Mutating a nanobody against antibiotic biosynthesis monooxygenase

The target is antibiotic biosynthesis monooxygenase from Alphaproteobacteria: MSGFVIIVDFRLKEGALAAFRPMIDANATASVRDEPGCRRFDVVEPEEEPGRILIYEIYDDAAAFEYHCRTPHFLNFDAQSAPLLNEKKIIRAALVCEGSS

The starting nanobody, numbered sequentially like the target, is: QVKLEESGGGLVQAGGSLRLSCAASGSTENIKWMGWFRQAPGKEREFVADIDLDEGSIYYADSVKGRFTIYRDNYKNTVYLQMNSLKPEDTAVYYCNAFDLENLRYYWGQGTQVTVSS

Backbone model:
């Protein structure tokens, strides 16, 4: 129903995509698998924008997201990916409408 | 930027106690919590405990509950980890950390070695 949304816009260093994708994919998979409060964690590659990755995440609430920030998969991703990034932008939002059937 | 200086590690026999301390300096206004992770050789860095600097909420890993106590002084910039009833499996490098929730960024100390001998 309602939810807490995180959108992350990663701008990667030149040539870093191949190394970055396994890291973020593992974080995405573990987040949905192991976190009771993570409803969705999508990894998105915009067309014709090399070196850019968008993340769309939905949590039950802000506390569920804070829990995510303490997990070993988040910590591992954060440490491994840091040298690959040029920029990370974060948007926090409320889920106001989910276009499901 | 946040700088963390931890101290208090060392060698101790099983069943003994140590107290770690960590002082934060620099741009600390955005820090939501401070705490400790640890890393044993060949293992991933794992959560131990943290304390929310505004609300005072405290979290412990299950493996240390009842044995470790995290607390801060009256000033928000120093936290302590009292480690009692130490076991050989507590042997690790202990890293002080500070988390900026707004920017999703961990800051780390250099680590302090804790070695628990049988």
């Amino acid at each position: 129903m309602s939810g807490f949304v995180i959108i992350v816009d990663f701008r990667l260093k030149e040539g870093a995509l191949a190394a970055f994708r396994p890291m973020i994919d593992a974080n995405a998979t573990a987040s949905v698998r192991d976190e009771p409060g993570c409803r969705r964690f999508d990894v998105v590659e915009p067309e014709e924008e090399p070196g850019r990755i968008l993340i769309y995440e939905i949590y039950d609430d802000a506390a569920a997201f804070e829990y995510h920030c303490r997990t070993p998969h988040f910590l591992n991703f954060d440490a491994q990916s840091a040298p690959l990034l040029n920029e990370k932008k974060i948007i926090r939002a409320a889920l106001v409408c989910e276009g499901s059937s | 930027q946040v700088k963390l200086e931890e101290s208090g590690g060392g060698l101790v026999q099983a069943g003994g106690s140590l107290r770690l301390s960590c002082a934060a300096s620099g741009s600390t206004e955005n820090i939501k919590w401070m705490g400790w992770f640890r890393q044993a050789p060949g293992k991933e860095r794992e959560f131990v405990a943290d304390i929310d600097l505004d609300e005072g909420s405290i979290y412990y890993a299950d493996s240390v509950k009842g044995r470790f106590t995290i607390y801060r002084d009256n000033y928000k910039n120093t936290v302590y980890l009292q480690m009692n009833s130490l076991k050989p499996e507590d042997t690790a490098v202990y890293y002080c950390n500070a988390f900026d929730l707004e920017n999703l960024r961990y800051y780390w100390g250099q680590g302090t070695q804790v070695t628990v001998s049988s």

Every structure here, and every gain, loss or lack of change, is a computational estimate rather than a measurement.

Is the variant with Trp33 to Gln and Tyr59 to Asp predicted to bind better than the starting baseline, worse, or the same? Much worse. In CDR1, Trp33 lies against the target's helical Glu66, Cys69 and Arg70, whereas glutamine only grazes Glu66 and Arg70. In CDR2, Asp59 adds a salt bridge to Arg70, which apparently cannot make up for the lost aromatic surface.

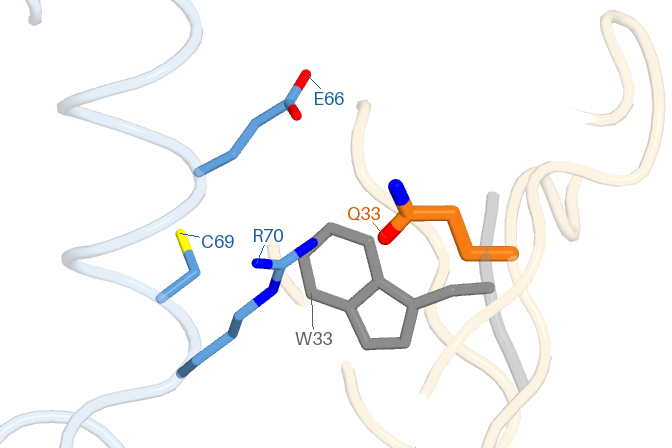
Trp33 to Gln, with the old side chain gray, the new one orange, and target residues Glu66, Cys69 and Arg70 blue. Dashes in these pictures mark polar contacts in a single prediction; the discussion ignores those that don't recur across predictions.

Do Leu101 to Phe and Leu104 to Thr, both in CDR3, tend to improve or spoil predicted binding? They spoil it badly. Both leucines touch the target's Phe65, and their backbones hydrogen-bond to its strand residues Arg92 and Lys88, respectively. The variant has no reliable placement, so its contacts cannot show which mutation is responsible.

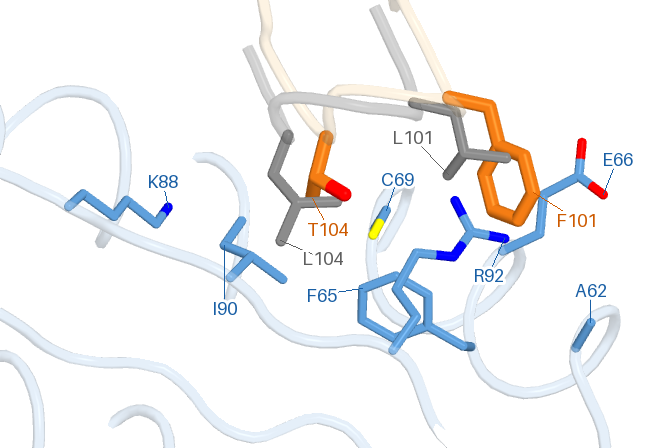
Leu101 to Phe and Leu104 to Thr near target Phe65, Lys88, Ile90 and Arg92.

Would Trp33 to Asp with Leu104 to Ile help or hurt the modelled interaction? It would hurt greatly, leaving the binding position uncertain. Aspartate replaces a broad ring with a negative charge near the target's Glu66. Isoleucine branches closer to the backbone than leucine and may fit less well against the target's Phe65 and Ile90.

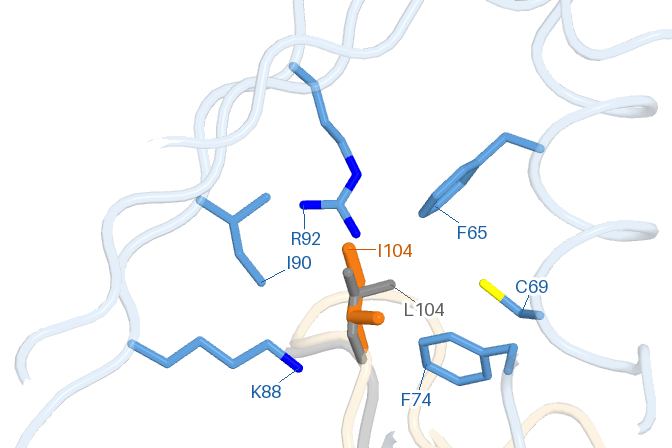
Leu104 to Ile near target Phe65, Lys88 and Ile90.

Is Tyr59 to Asp with Phe99 to Gln a favourable change for predicted binding? No, it is strongly unfavourable. Tyr59 rests against the target's Arg70, and Phe99 in CDR3 against its Cys69 and Phe74. No dependable complex emerges, plausibly because two rings give way to smaller, polar groups.

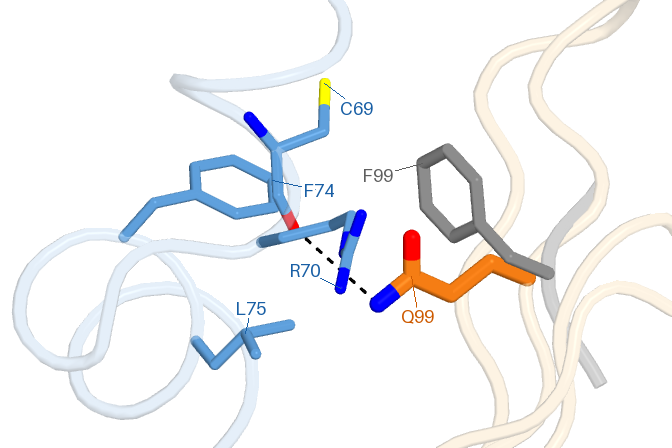
Phe99 to Gln near target Cys69 and Phe74.

Does the variant with Trp33 to Phe and Tyr106 to Arg retain less predicted affinity than the baseline? No, it retains about the same. Phe33 keeps only the contact with the target's Arg70. In CDR3, Tyr106 gives up the target's Phe74 and Leu75 and a hydrogen bond to its Cys69 backbone, while arginine forms a salt bridge with Asp78. The binder's Ser57 also gains hydrogen bonds to Arg70. Gains and losses may cancel, and the baseline stays.

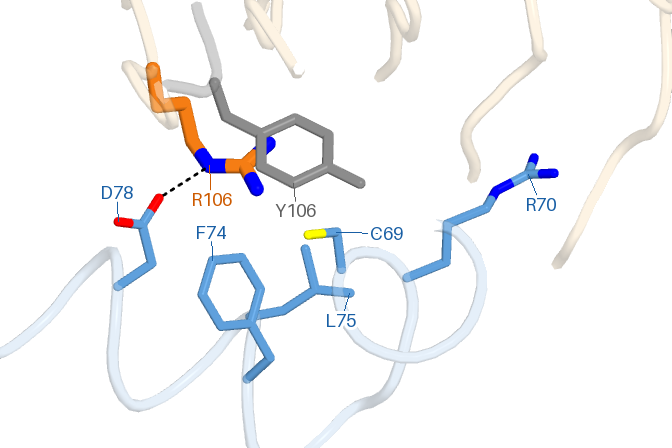
Tyr106 to Arg near target Cys69, Phe74, Leu75 and Asp78.

Is this binder improved by Leu104 to Glu with Tyr106 to Arg? It appears so in the prediction, and the pair becomes the baseline. Glu104 keeps leucine's contacts, reaches the target's Phe74 and adds a salt bridge to its Lys88, despite lying near its negatively charged Glu57. Arg106 again pairs with the target's Asp78, and the binder's Lys32 now pairs with the target's Glu66. Complementary charges may explain the gain, though neither mutation is tested alone.

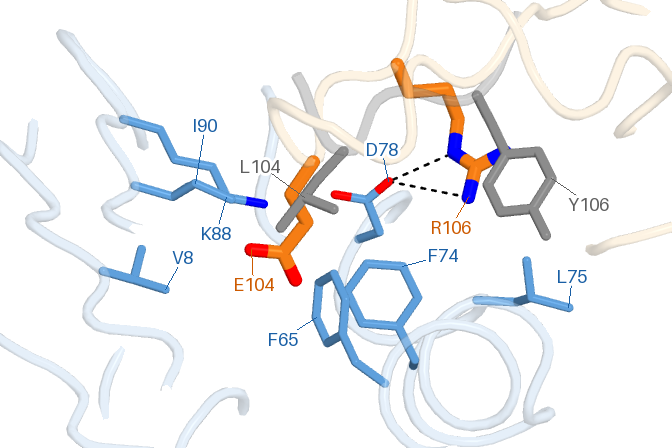
Leu104 to Glu and Tyr106 to Arg near target Phe74, Asp78 and Lys88.

With Thr28 to Ile and Ile58 to Thr, is predicted binding better, worse, or the same? About the same, so neither is kept. Position 28 in CDR1 makes no lasting contact with either side chain, and position 58 in CDR2 loses only a faint touch on the target's Arg70. The binder's Ser57 loses its hydrogen bonds to Arg70 without evident cost.

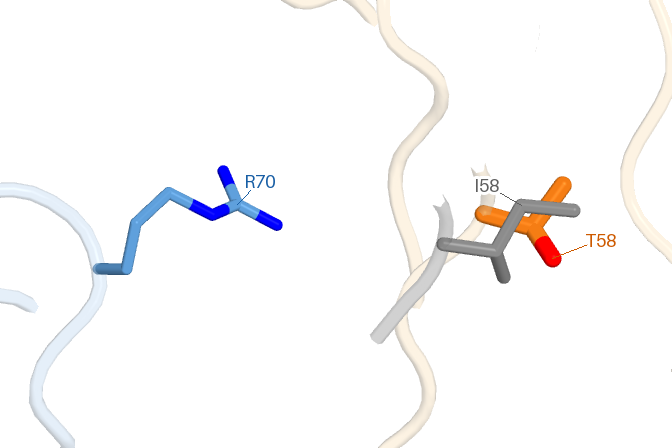
Ile58 to Thr near target Arg70.

Do Trp33 to Asp and Tyr59 to Trp tend to improve or spoil modelled binding? They spoil it severely, and the nanobody finds no convincing position. Both original rings touch the target's Arg70. Aspartate at 33 again accompanies a large loss, suggesting that the tryptophan matters, although extra bulk at 59 could contribute.

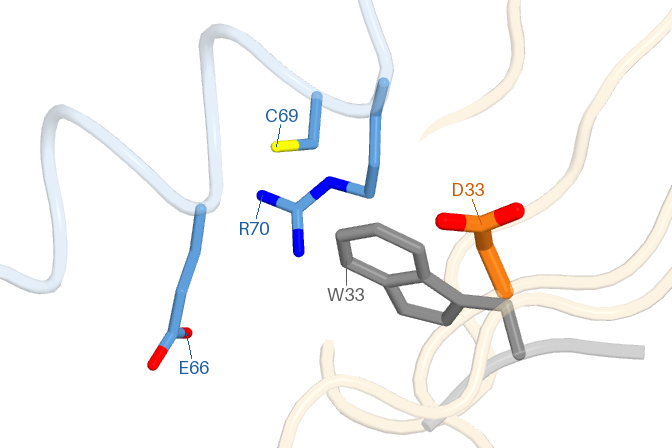
Trp33 to Asp near target Glu66, Cys69 and Arg70.

Would Lys32 to Arg with Phe99 to Val help or hurt the predicted interaction? It would hurt a great deal. Arginine preserves the CDR1 charge that pairs with the target's Glu66, while valine offers much less surface to its Cys69 and Phe74. That makes valine the likelier cause, but there is no trustworthy structure to check.

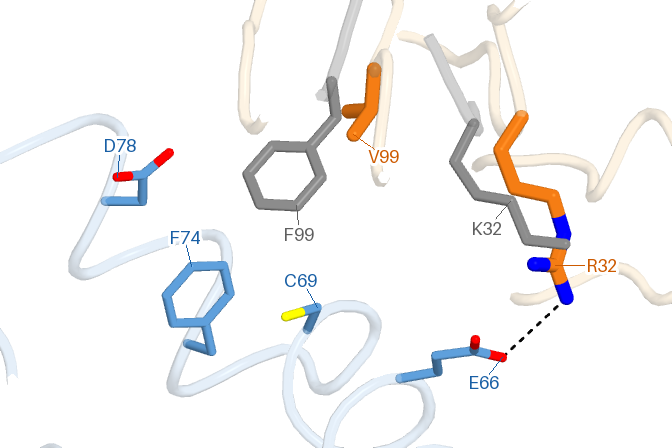
Lys32 to Arg and Phe99 to Val near target Glu66, Cys69 and Phe74.

Is Glu104 to Leu with Arg105 to His favourable for predicted binding? It is roughly neutral, and the baseline stands. Leucine loses the salt bridge to the target's Lys88 but keeps the backbone hydrogen bond and still meets Phe65 and Ile90. Neither side chain at 105 in CDR3 engages the target steadily. The charge at 104 therefore seems dispensable in this setting.

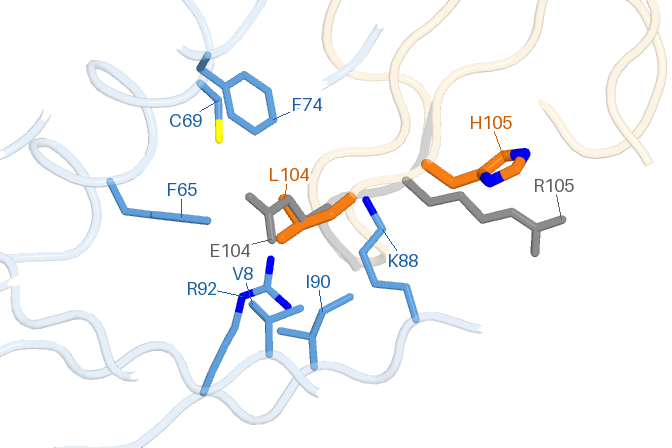
Glu104 to Leu and Arg105 to His near target Phe65, Lys88 and Ile90.

Does the variant with Leu101 to Phe and Glu104 to Asp retain less predicted affinity than the baseline? No, it holds more and becomes the new baseline. Phe101 keeps leucine's contacts with the target's Phe65, Glu66 and Cys69, and now lies against Arg92 as well as bonding to it through the backbone. The shorter Asp104 retains the Lys88 salt bridge and Ile90 contact, lets go of Phe65, Phe74 and the backbone bond, and is no longer close to the target's Glu57. Elsewhere, the binder's Phe99 loses its contacts, while its framework Phe47 gains the target's Pro72 and Asn76. The benefit may come from this whole rearrangement.

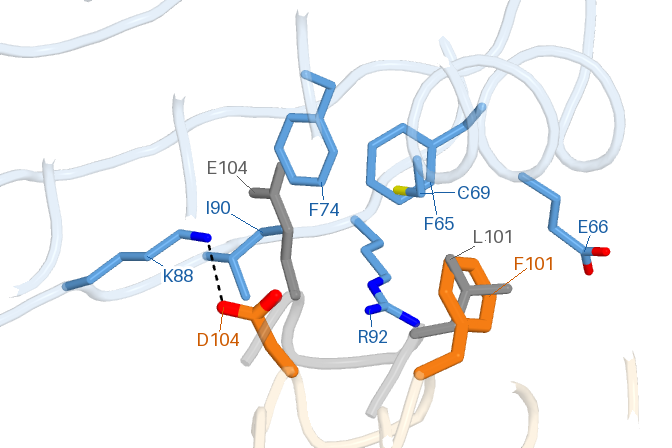
Leu101 to Phe and Glu104 to Asp near target Phe65, Lys88, Ile90 and Arg92.

Is this binder improved by Ile58 to Thr with Asp104 to Leu? It appears not; predicted binding worsens sharply. Position 58 still only brushes the target's Arg70. Leu104 regains the target's Phe65 but forfeits the Lys88 salt bridge, and the binder's Phe101 stops resting against Arg92. Since Thr58 was tolerated earlier, leucine is the likelier cause. It was acceptable alongside Leu101, so the preference at 104 may depend on its neighbours.

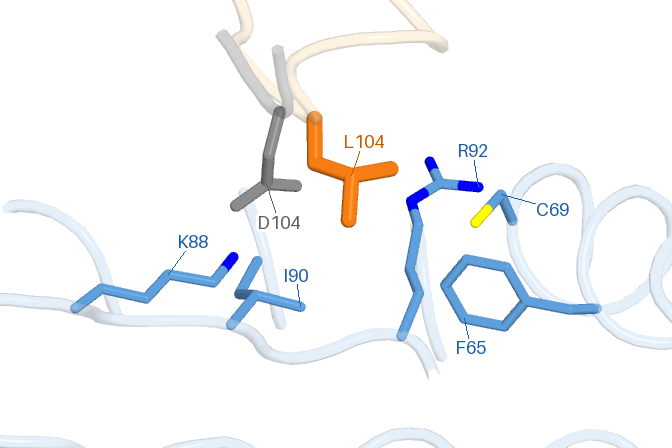
Asp104 to Leu near target Phe65, Lys88 and Ile90.

Do Tyr59 to Leu and Phe101 to Trp leave predicted binding better, worse, or the same? Worse. Leu59 keeps the target's Arg70 but loses its Tyr67, while Trp101 touches the same residues as phenylalanine. The binder's Asp52 and Glu55 end up near the target's Glu66, so repulsion between like charges may contribute.

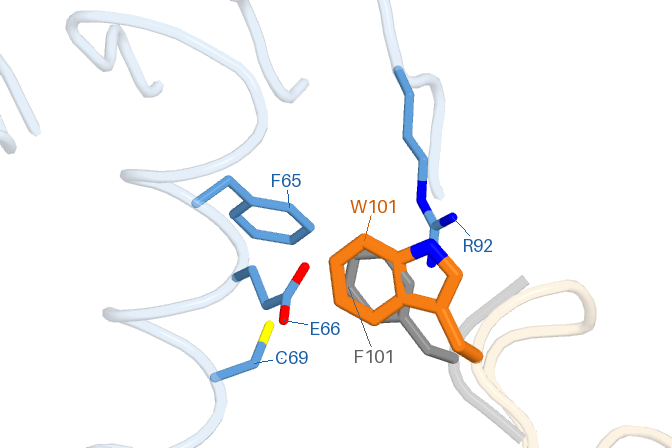
Phe101 to Trp near target Phe65, Glu66, Cys69 and Arg92.

Do Asp50 to Gly and Phe101 to Pro tend to improve or spoil predicted binding? They spoil it greatly, and no credible complex forms. Glycine removes the CDR2 salt bridge to the target's Arg70. Proline removes the aromatic ring, constrains the loop and lacks a backbone NH, which could disturb the bond to the target's Arg92. Either mutation might suffice.

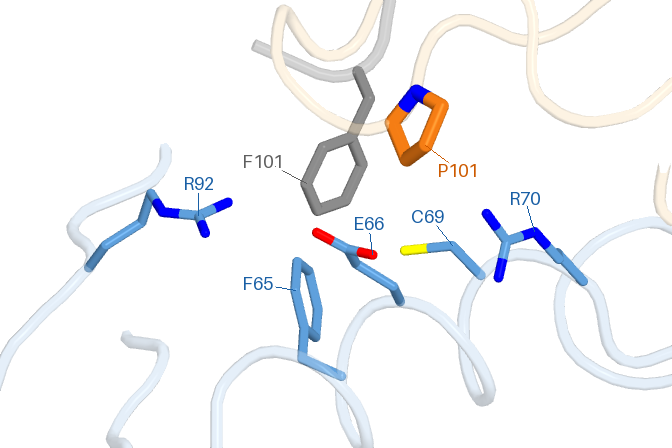
Phe101 to Pro near target Phe65, Glu66, Cys69 and Arg92.

Would Trp33 to Tyr with Asn103 to Thr help or hurt the modelled interaction? It would hurt badly, leaving the placement unresolved. Asn103 in CDR3 has no steady contact, which casts suspicion on losing tryptophan's coverage of the target's Glu66, Cys69 and Arg70. Yet Phe33 was tolerated in an earlier pair, so tyrosine's hydroxyl or an altered CDR3 shape may be the problem.

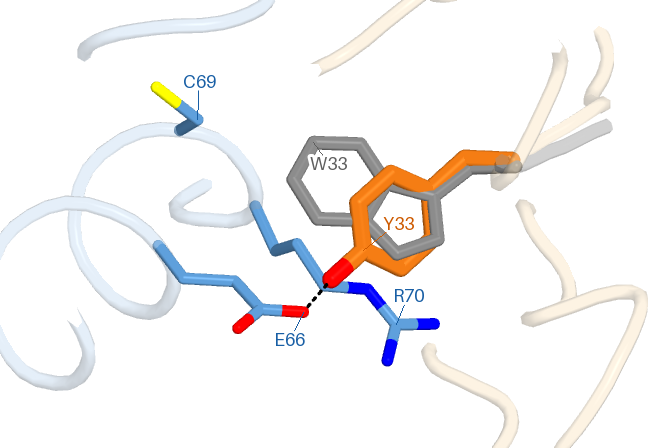
Trp33 to Tyr near target Glu66, Cys69 and Arg70.

Is Tyr59 to Ile with Phe101 to Leu a favourable change for predicted binding? It is about neutral, and is not kept. Ile59 holds the target's Arg70 but loses Tyr67. Leu101 retains Glu66, Cys69 and the backbone bond to Arg92, while losing its packing against Phe65 and Arg92. Evidently neither position strictly needs a ring.

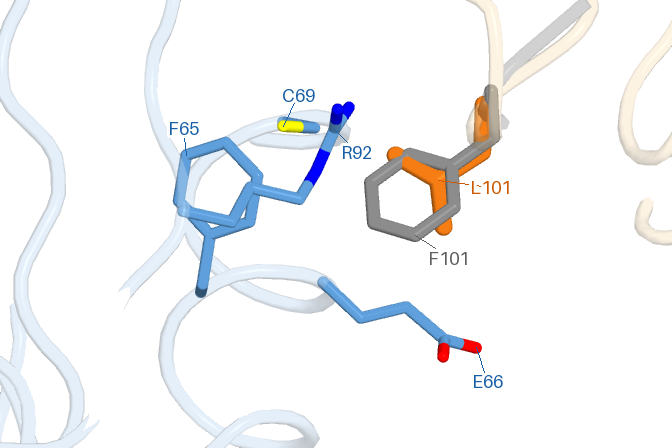
Phe101 to Leu near target Phe65, Glu66, Cys69 and Arg92.

Does the variant with Ser57 to Lys and Phe101 to His retain less predicted affinity than the baseline? Yes, far less, with no reliable binding position. Ser57 in CDR2 hydrogen-bonds to the target's Arg70, which could repel a lysine. Histidine is more polar than phenylalanine and may be a poorer partner for the target's Phe65 and Cys69.

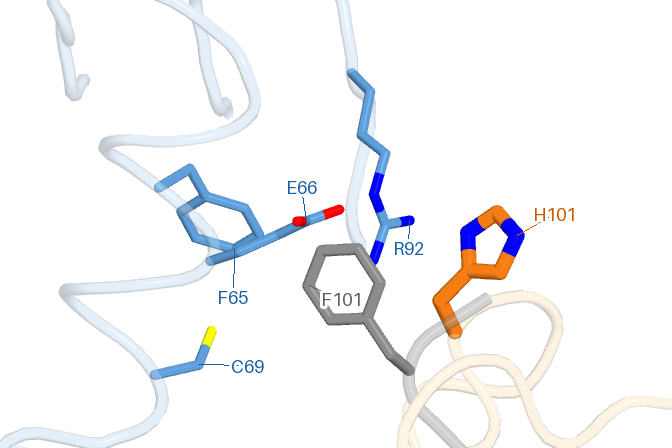
Phe101 to His near target Phe65, Glu66, Cys69 and Arg92.

Is this binder improved by Tyr59 to Asp with Phe101 to Tyr? It appears not; predicted binding worsens greatly. Asp59 trades packing against the target's Tyr67 and Arg70 for a salt bridge to Arg70. Tyr101 keeps phenylalanine's contacts, and the binder's Glu102 gains a salt bridge to the target's Arg92. These contacts do not account for so large a loss, but every pair containing Asp59 fares badly.

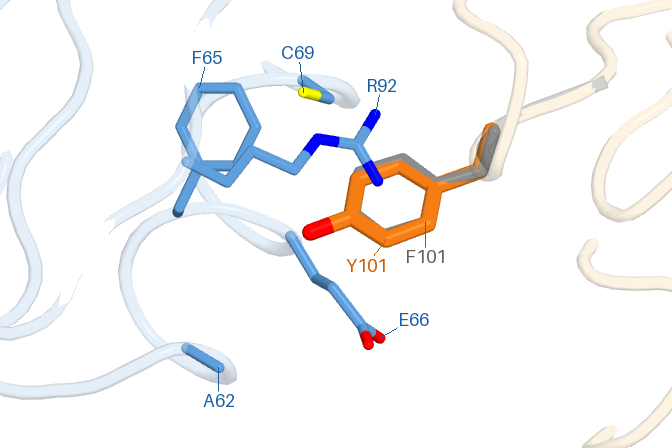
Phe101 to Tyr near target Phe65, Glu66, Cys69 and Arg92.

The best design overall carries Leu101 to Phe, Leu104 to Asp and Tyr106 to Arg. It has a confidently modelled interface and is predicted to bind far better than the start: QVKLEESGGGLVQAGGSLRLSCAASGSTENIKWMGWFRQAPGKEREFVADIDLDEGSIYYADSVKGRFTIYRDNYKNTVYLQMNSLKPEDTAVYYCNAFDFENDRRYWGQGTQVTVSS

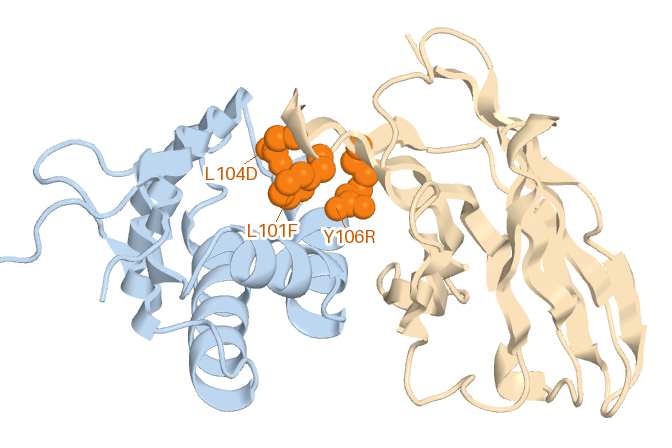
The final complex, with the target pale blue, the binder pale orange and the mutated side chains as orange spheres.

Against this target, the predictions favour nonpolar surface over the helical region, flanked by matched charges. The binder's Trp33 covers the target's Glu66, Cys69 and Arg70, while its Asp50, Ser57 and Tyr59 surround Arg70. Positions 59 and 101 suit largely hydrophobic side chains, with tyrosine and phenylalanine in the best design and isoleucine and leucine tolerated together. The binder's Lys32, Asp104 and Arg106 pair with the target's Glu66, Lys88 and Asp78, respectively, and its framework Phe37 and Phe47 cover the target's Leu75.

The predictions argue against polar replacements at 33, aspartate at 59, smaller residues at 99, proline or polar rings at 101, and leucine at 104 once Phe101 is present. Because all mutations come in pairs, these preferences are inferences, and a new salt bridge is no guarantee of better predicted binding.